# A nanobody against the Val73 edge strand and neighboring helix of a nonstructural protein

A phenylalanine ends the target chain shown here, and it gives the binding site a broad aromatic surface beside a helix and a strand. The target is a nonstructural protein, and the binder is a nanobody that meets it with all three of its loops (CDR1, CDR2 and CDR3). Every structure and every binding outcome below is computed, not measured in a laboratory.

Target sequence: MVFGVYVVRDLKSTFMTPTVDQNDSTAARNFAHAVMKSDSVISSHKSDFELYKIATFDNETGSIVPLEVKELVVEGVNF

Starting nanobody: QVQLQESGGGLVQAGGSLRLSCAASEHTDSILILGWFRQAPGKEREFVAAIITIVDMTYYADSVKGRFTISRDNAKRTQYLQMSSLKPEDTAVYYCAAGKVLRRRTRPENYSYWGQGTQVTVSS

In silico complex, binder last:
């Protein structure tokens, strides 16, 4: 099976630790939850955060393949 | 490839109601936003309403807020635009849209799939 590798970008800093999710919708939902949680820095500065897909992960081969170009999935300002 | 088809357009008197439907040819987990746009003759395509699929949050243009309601039925792969208190200014071709990336929801270029459009005419 092939999974996506995702990072949250902080426009005021750097990229956060990557995560693996089944697809863009699952990753986007997890990001939306973090943005909408009332007591986090992401939720208080949501226009500073964006979700990108950066690679794929194949759990049958163990291979991680970087995308040629990072793919924007969600901007935090939409919440 | 997702294909979208609108229905439910027509002629209605001012103050009336109309419900537009938009059916998708297949379900896909990659759709993050569903939207409606409209275009009157001589004008640019303008945003009407959107729903963010992963959290079911809805958004409306100021000109339709309180009068229009966007909704969806995932089992039927269909989104709806319920229009009430219609005005002559609402006369336009209405397009449904779907997007794979969640950026500025009011920008048509951020939507990946479009319907053919359905005419809504509101007479005074």
């Amino acid at each position: 099976m092939v999974f996506g590798v995702y990072v949250v970008r902080d426009l005021k800093s750097t990229f956060m630790t990557p995560t693996v999710d089944q697809n863009d919708s699952t990753a986007a939902r997890n990001f939306a939850h973090a943005v909408m949680k009332s007591d986090s820095v992401i939720s208080s500065h949501k226009s500073d955060f964006e979700l990108y897909k950066i690679a794929t992960f194949d759990n049958e081969t163990g291979s991680i393949v970087p995308l040629e170009v990072k793919e924007l999935v969600v901007e935090g300002v939409n919440f | 490839q997702v294909q979208l088809q609108e229905s439910g357009g027509g002629l209605v008197q001012a103050g009336g109601s109309l419900r537009l439907s938009c059916a998708a040819s297949e379900h896909t987990d990659s759709i993050l936003i569903l939207g409606w746009f409209r275009q009157a003759p001589g004008k640019e395509r303008e945003f009407v309403a959107a729903i963010i699929t992963i959290v079911d949050m809805t958004y409306y243009a100021d000109s339709v807020k309180g009068r229009f309601t966007i909704s969806r039925d995932n089992a039927k792969r269909t989104q709806y635009l319920q229009m009430s208190s219609l005005k002559p200014e609402d006369t336009a071709v209405y397009y449904c849209a779907a997007g794979k990336v969640l950026r500025r929801r009011t920008r048509p270029e951020n939507y990946s799939y479009w319907g053919q459009g359905t005419q809504v005419t509101v007479s005074s």

Residues are numbered sequentially along each chain as shown, not by an antibody scheme. The terminal phenylalanine is target Phe79. Next to it run a helix, offering Ser25, Ala28, Arg29, Ala32 and Met36, and a strand, offering Leu72, Val73, Val74 and Glu75. In the starting model, binder Leu102 in CDR3 pairs backbone to backbone with target Val73 and Glu75, while its side chain rests against Val74, Asn78 and Phe79. Binder Arg103 forms a salt bridge with Glu75. Binder Leu32 (CDR1) and Ile54 (CDR2) cover the helix around Ala28, and Ile52 (CDR2) sits against Phe79. Each mutant below is compared with the best design so far, called the baseline.

1. Gly99Ser in the binder's CDR3 is likely to give a better binder than the baseline, here the starting design. Neither Gly99 nor Ser99 makes a lasting contact with the target. The change appears further along the loop, where the backbone of binder Arg104 gains a hydrogen bond to target Glu75 and that of Arg105 gains one to Asn78. Serine is less flexible than glycine, so it may help to hold the loop in a binding shape. Ser99 joins the baseline.

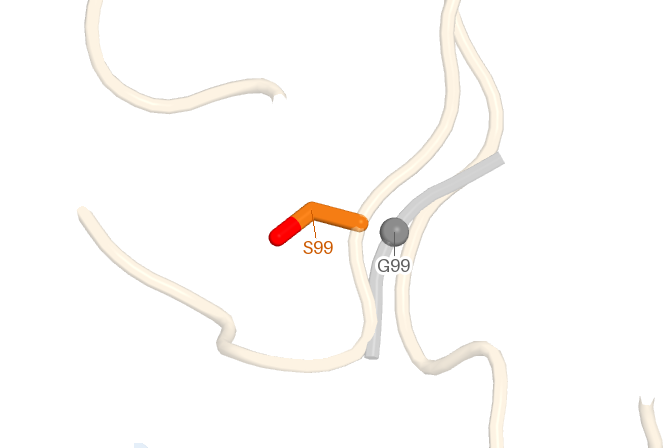
Gly99Ser, with no target residue close enough to be drawn; in the close-ups the old side chain is gray, the new one orange and the target's residues blue. Throughout, dashed lines are the polar contacts of just the one model drawn; the text follows the consensus of the predictions, so the two can differ.

2. The mutant with Ile54Val, Val55Ile and Met57Arg, all in CDR2, is built from the baseline and is predicted to be neither stronger nor weaker toward the target. Val54 keeps the contacts of Ile54 with target Ser25, Ala28 and Arg29. Ile55 stays against Met36, as Val55 does, and also reaches Phe79. Arg57 only grazes Met36, where Met57 lies firmly against it. The small gain and the small loss may offset each other, though the three mutations cannot be separated here. The baseline stands.

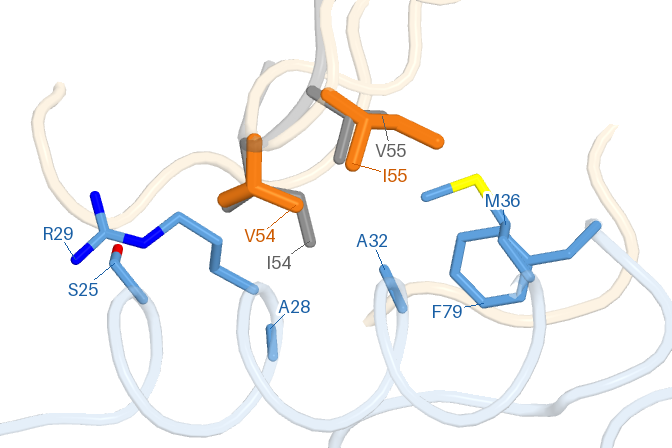
Ile54Val and Val55Ile beside target Ser25, Ala28, Arg29, Ala32, Met36 and Phe79.

3. The mutant carrying Asp29Glu, Tyr59Phe and Arg103Gln is modelled, and the three mutations together are predicted to be inconsequential. The contacts alone would suggest a loss. Asp29 gives up its backbone hydrogen bond to target Ser25, Arg103 gives up its salt bridge with Glu75, and the backbone of Leu102 no longer bonds to Asn78. Phe59, like Tyr59 before it, only skims the target. Gln103 does keep its place against Leu72 and Glu75 and its backbone hydrogen bond to Asn78. Why the balance comes out level is not clear from the contacts. None of the three is carried forward.

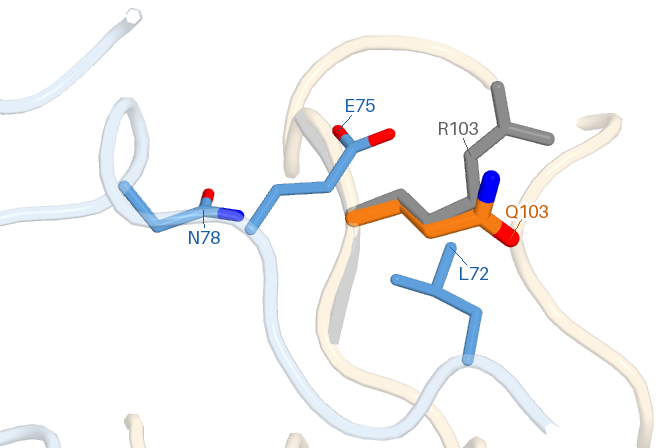
Arg103Gln beside target Leu72, Glu75 and Asn78.

4. Relative to the baseline, Leu32His with Arg105Lys is predicted to bind worse. Leu32 lies against target Ala28 and Val73. His32 leaves both and turns to Asp24 and Ser25, with a hydrogen bond to Ser25, while binder Ile54 loses its contact with Ser25. Lys105 keeps both hydrogen bonds that Arg105 makes to Asn78. A polar ring probably suits the greasy ground at Ala28 and Val73 less well than leucine does, but the pair is tested together, so the blame cannot be fixed on His32. The baseline is unchanged.

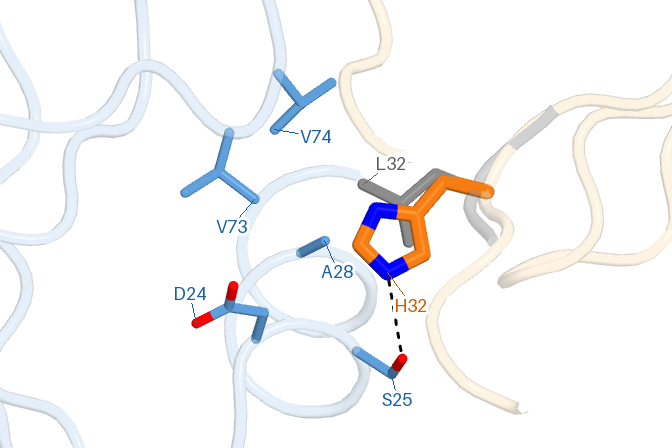
Leu32His beside target Asp24, Ser25, Ala28, Val73 and Val74.

5. If the binder undergoes Asp29Glu and Leu102Tyr, its complex with the target is predicted to form far less readily. The model no longer places the binder reliably, so the new contacts cannot be read. What is at stake is clear from the baseline: Leu102 pairs with the strand at Val73 and Glu75 and rests on Val74, Asn78 and Phe79. Tyrosine is larger and carries a hydroxyl, and may not fit the space leucine fills. Glu29 also appears in the level third mutant, which points toward Tyr102 without proving it. Neither mutation is kept.

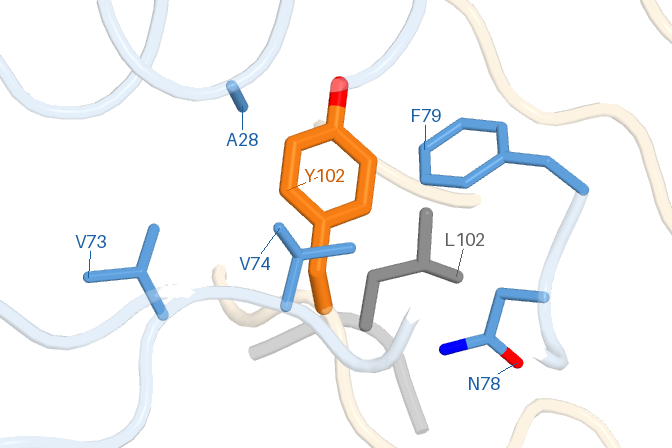
Leu102Tyr beside target Ala28, Val73, Val74, Asn78 and Phe79.

6. Binding to the target after Val55Ile, now tested alone, is predicted to be unchanged, tentatively. Val55 lies against target Met36, whereas Ile55 lies against Phe79 instead. One hydrophobic contact replaces another, which plausibly explains the even result. The baseline keeps Val55.

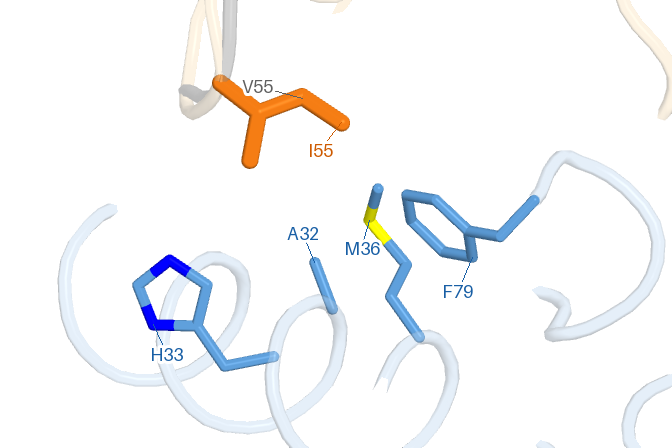
Val55Ile beside target Ala32, His33, Met36 and Phe79.

7. Leu32Arg in the binder is likely to give a far poorer binder than the baseline. This is a single mutation, so the predicted loss belongs to it. Leu32 covers Ala28 on the target's helix and Val73 on its strand, and with Arg32 the model finds no dependable placement. A long, charged side chain is probably costly where the target offers two small hydrophobic residues. Leu32 stays.

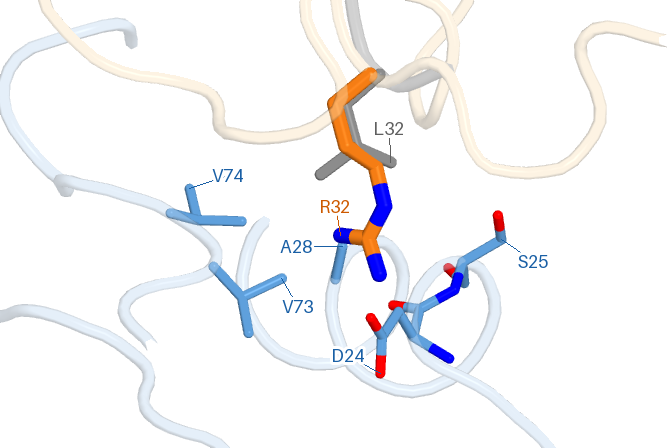
Leu32Arg, laid onto the earlier design's pose, beside target Asp24, Ser25, Ala28, Val73 and Val74.

8. The mutant with Leu102Tyr and Arg103Tyr is built from the baseline and is predicted to be much the weaker binder toward the target. Its placement cannot be trusted, so only the contacts put at risk can be described. Leu102 fills the ground by Val74, Asn78 and Phe79, while Arg103 lies along Leu72 and pairs its charge with Glu75. Tyrosine at 103 has no positive charge to offer that glutamate, which may add to the cost, but the two mutations are not separated. The baseline stands.

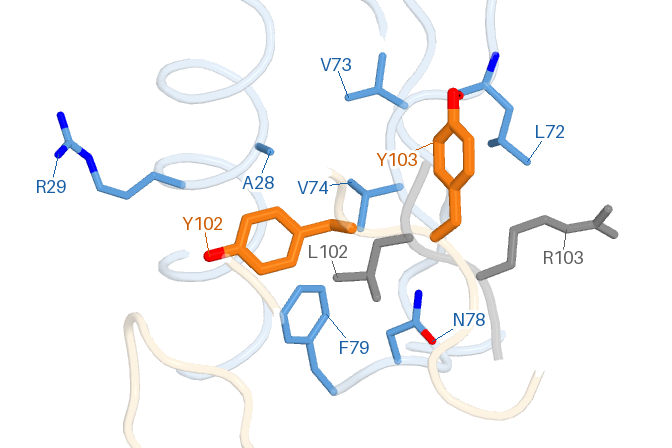
Leu102Tyr and Arg103Tyr beside target Ala28, Arg29, Leu72, Val73, Val74, Asn78 and Phe79.

9. Ile54Gln is modelled on its own, and the mutation is predicted to be detrimental. Ile54 touches target Ser25, Ala28 and Arg29. Gln54 keeps Ser25 and Arg29 but loses Ala28, the one purely hydrophobic partner of the three. A polar amide is likely a poor match for that part of the helix. Ile54 remains in the baseline.

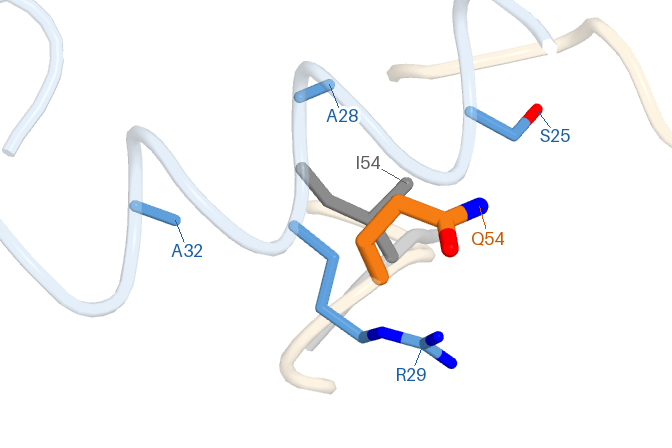
Ile54Gln beside target Ser25, Ala28, Arg29 and Ala32.

10. Relative to the baseline, Leu32Arg with Tyr59Trp and Leu102Asn is predicted to bind far worse. Again the model gives no trustworthy position for the binder. Arg32 alone is already predicted to cost a great deal, so this mutant says little about the other two. Asn102 would set a polar side chain where leucine meets Val74 and Phe79, a likely mismatch but not an isolated one. Tyr59 makes only slight contact with Asn78 and Phe79 in this baseline. Nothing is carried forward.

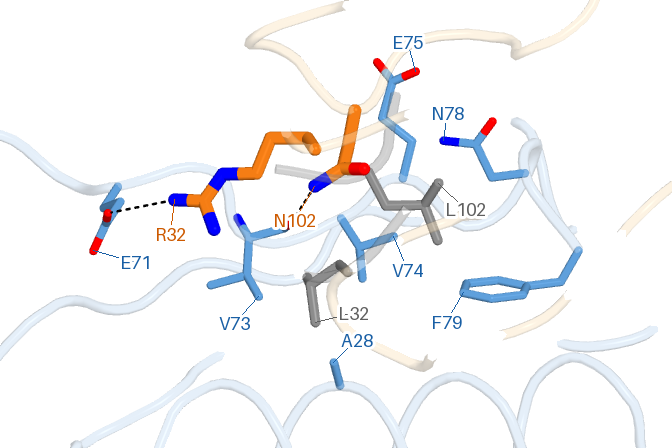
Leu32Arg and Leu102Asn beside target Ala28, Glu71, Val73, Val74, Glu75, Asn78 and Phe79.

11. If the binder undergoes Val55Ile and Arg105Leu, its complex with the target is predicted to form more readily. Ile55 trades Met36 for Ala32 and Phe79. Leu105 keeps the backbone hydrogen bond to Asn78 and lays its side chain against that residue, in place of the side-chain hydrogen bond Arg105 makes to the Asn78 backbone. In exchange, Leu102 loses both its hydrogen bond to Asn78 and its contact there. Since Val55Ile alone is level against this same baseline, the gain seems to need Leu105, whether by itself or in partnership with Ile55. Both mutations join the baseline.

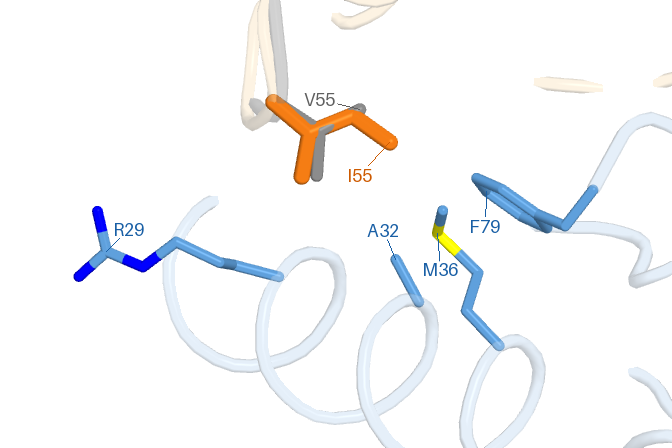
Val55Ile beside target Arg29, Ala32, Met36 and Phe79.

12. Binding to the target after Ile52Thr and Ile54Val is predicted to be greatly reduced, tentatively. No firm placement emerges for the mutant. In the baseline, Ile52 sits against target Phe79, and Ile54 covers Ser25, Ala28 and Arg29. Threonine is smaller and more polar than isoleucine, so it probably makes a weaker partner for the phenylalanine. Val54 appears in the level second mutant, which makes Thr52 the likelier source of trouble, though the pair is not split. The baseline keeps both isoleucines.

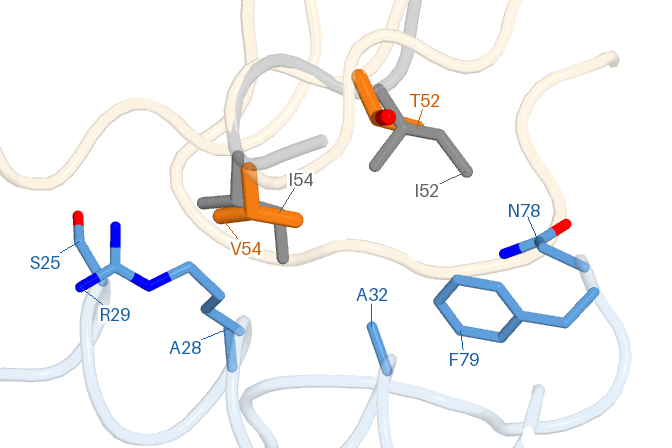
Ile52Thr and Ile54Val beside target Ser25, Ala28, Arg29, Ala32, Asn78 and Phe79.

13. Ile54Thr in the binder is likely to give a far poorer binder than the baseline. The binder's position can no longer be assigned with any assurance. Threonine is close to valine in size but carries a hydroxyl, so polarity beside Ala28 is the probable difficulty, in keeping with the loss predicted for Gln54. Ile54 remains.

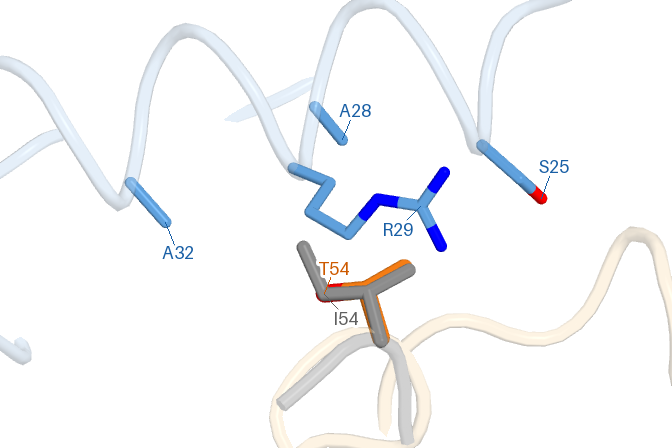
Ile54Thr, laid onto the earlier design's pose, beside target Ser25, Ala28, Arg29 and Ala32.

14. The Val101Asp mutant is built from the baseline and is predicted to be much the weaker binder toward the target. Val101, in CDR3, rests against Leu72 and Val73 on the target's strand. With Asp101 the modelled arrangement is no longer reliable. Placing a negative charge against two hydrophobic side chains is the probable cause. Val101 is retained.

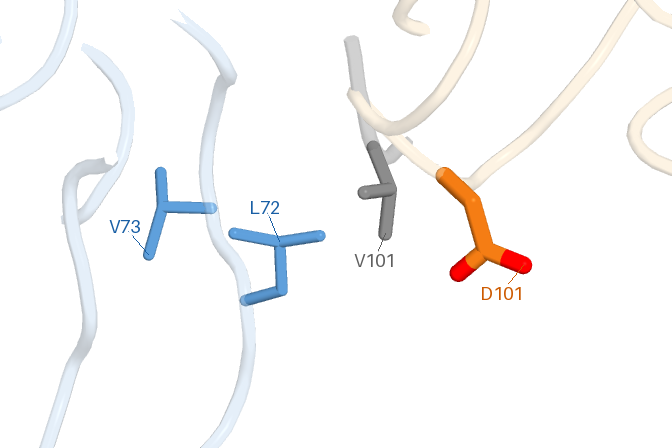
Val101Asp beside target Leu72 and Val73.

15. Leu102Ile is modelled alone, and this modest mutation is predicted to be severely detrimental. Ile102 keeps the backbone pairing with target Val73 and Glu75 and the contacts with Val74 and Phe79, and even adds Asn78. The visible loss is elsewhere: binder Leu32 comes away from both Ala28 and Val73. Isoleucine has leucine's size but branches closer to the backbone, and that change of shape may disturb the fit. The contacts do not fully account for so large a drop. Leu102 stays.

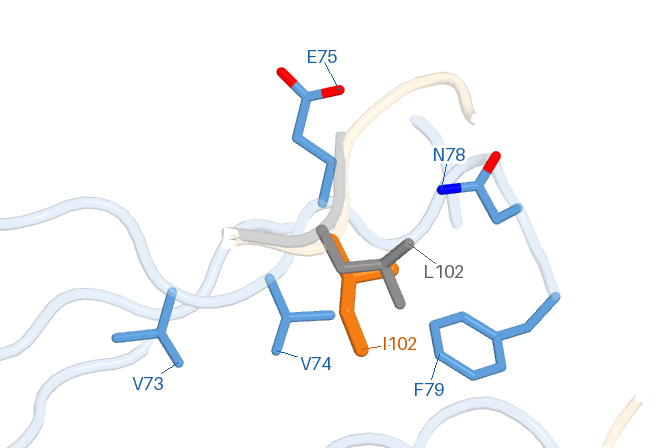
Leu102Ile beside target Val73, Val74, Glu75, Asn78 and Phe79.

16. Relative to the baseline, Lys100Arg is predicted to bind about the same. Both side chains only brush target Val73, and both carry a positive charge, so little of consequence changes. The baseline keeps Lys100.

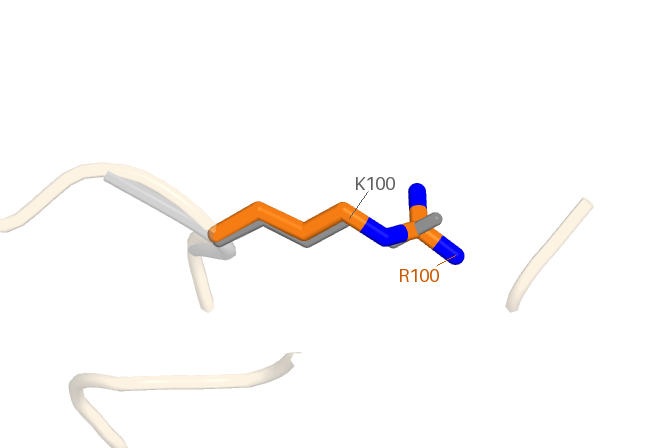
Lys100Arg, with no target residue close enough to be drawn.

17. If the binder undergoes Asp29Tyr, Leu102Phe and Arg104Ile, its complex with the target is predicted to form far less readily. The model yields no usable placement. The baseline contacts at risk are the Asp29 backbone hydrogen bond to Ser25, the whole Leu102 anchor, and Arg104, whose backbone bonds to Glu75 while its side chain lies against Val77. Phenylalanine is hydrophobic like leucine but bulkier, so size may be the problem at 102. The three mutations arrive together, and none can be singled out. The baseline stands.

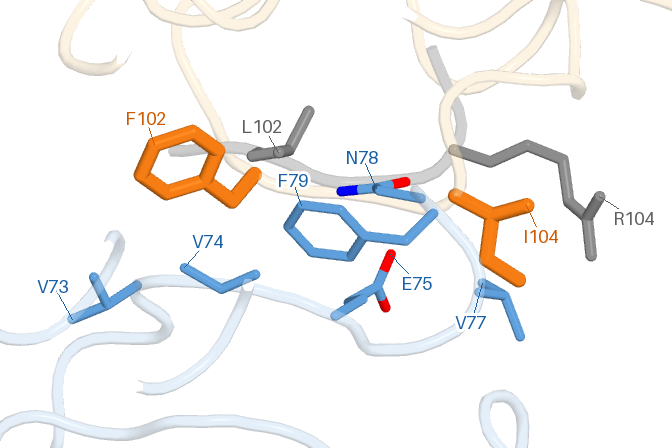
Leu102Phe and Arg104Ile beside target Val73, Val74, Glu75, Val77, Asn78 and Phe79.

18. Binding to the target after Leu34Met, Ile54Val and Met57Arg is predicted to be improved, tentatively. Neither Leu34 nor Met34 holds a contact with the target. Val54 preserves the contacts with Ser25, Ala28 and Arg29. Met57 only skims Met36 and Phe79 in this baseline, whereas the side chain of Arg57 makes a hydrogen bond to the backbone of Phe79. That new polar contact may contribute, but the mutations are not tested apart, and Val54 and Arg57 bring no predicted gain in the second mutant, on an earlier baseline. All three join the baseline.

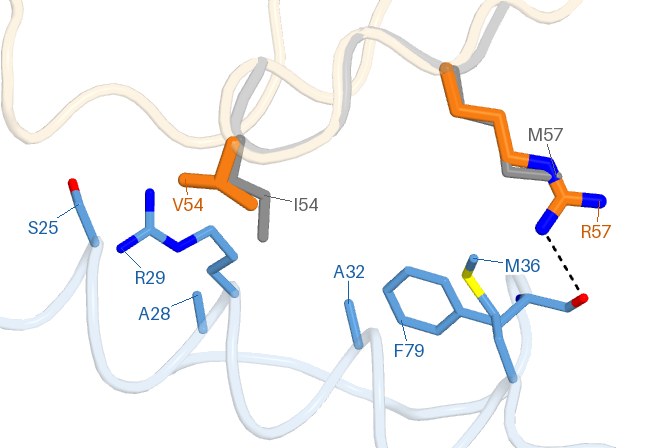
Ile54Val and Met57Arg beside target Ser25, Ala28, Arg29, Ala32, Met36 and Phe79.

19. Arg103Asn in the binder is likely to give a far poorer binder than the baseline. Asn103 keeps its contact with Glu75 and its backbone hydrogen bond to Asn78, but loses the salt bridge and the contact with Leu72. Binder Leu102 gains contact with Asn78, which does not make up the difference. Gln103, in the level third mutant, also lacks the salt bridge yet still reaches Leu72, so the shorter length of asparagine is a plausible part of the loss. Arg103 is kept.

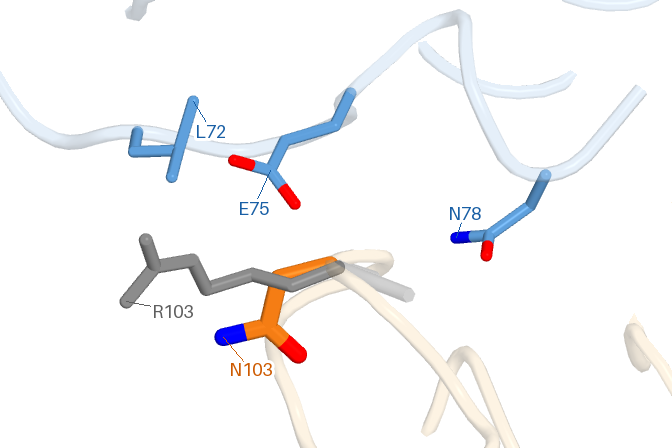
Arg103Asn beside target Leu72, Glu75 and Asn78.

The best design overall is therefore the eighteenth mutant, which combines Leu34Met, Ile54Val, Val55Ile, Met57Arg, Gly99Ser and Arg105Leu. It is predicted to bind far better than the starting nanobody, and its modelled interface is a confident one.

Final nanobody: QVQLQESGGGLVQAGGSLRLSCAASEHTDSILIMGWFRQAPGKEREFVAAIITVIDRTYYADSVKGRFTISRDNAKRTQYLQMSSLKPEDTAVYYCAASKVLRRLTRPENYSYWGQGTQVTVSS

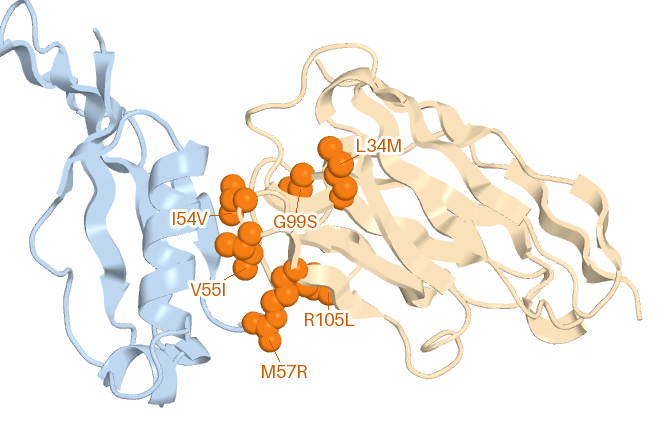
The whole final complex, with the target pale blue, the binder pale orange and the side chains that differ from the start shown as orange spheres.

What this target wants from a binder, as far as the predictions go, is a hydrophobic core with a few well-placed polar contacts around it. The core rests on binder positions 32, 52, 54, 101 and 102. Position 102 is the most exacting: the predictions favor leucine, and even isoleucine alone is expected to cost a great deal. Tyrosine, asparagine and phenylalanine appear there only in combined mutants, all of them predicted to be far weaker. Position 32 favors leucine against Ala28 and Val73. Arginine alone is strongly disfavored in the predictions, and histidine appears only in a pair predicted to be weaker.

Position 54 favors a compact, purely hydrophobic side chain, isoleucine or valine, over the helix at Ala28; glutamine and threonine are both predicted to lose binding. Position 101 favors valine over a negative charge. Position 52 appears to want isoleucine against Phe79, though threonine is tested there only alongside another mutation. Position 55 accepts valine or isoleucine.

Around this core, position 103 favors a side chain long enough to lie along Leu72, with arginine also pairing its charge with Glu75. Glutamine passes in one combined mutant, while asparagine alone does not. Leucine at 105 and arginine at 57 both belong to combinations with a predicted gain, so they are promising rather than proven. The roles of positions 29, 59 and 104 remain open, because their mutations are never tested alone.

Position 99 carries a lesson of its own: a residue that makes no lasting contact with the target can still matter, perhaps by steadying the loop that does. The predictions advise above all against placing charge or polarity on the ground between Ala28 and Val73, and against reshaping the leucine at 102.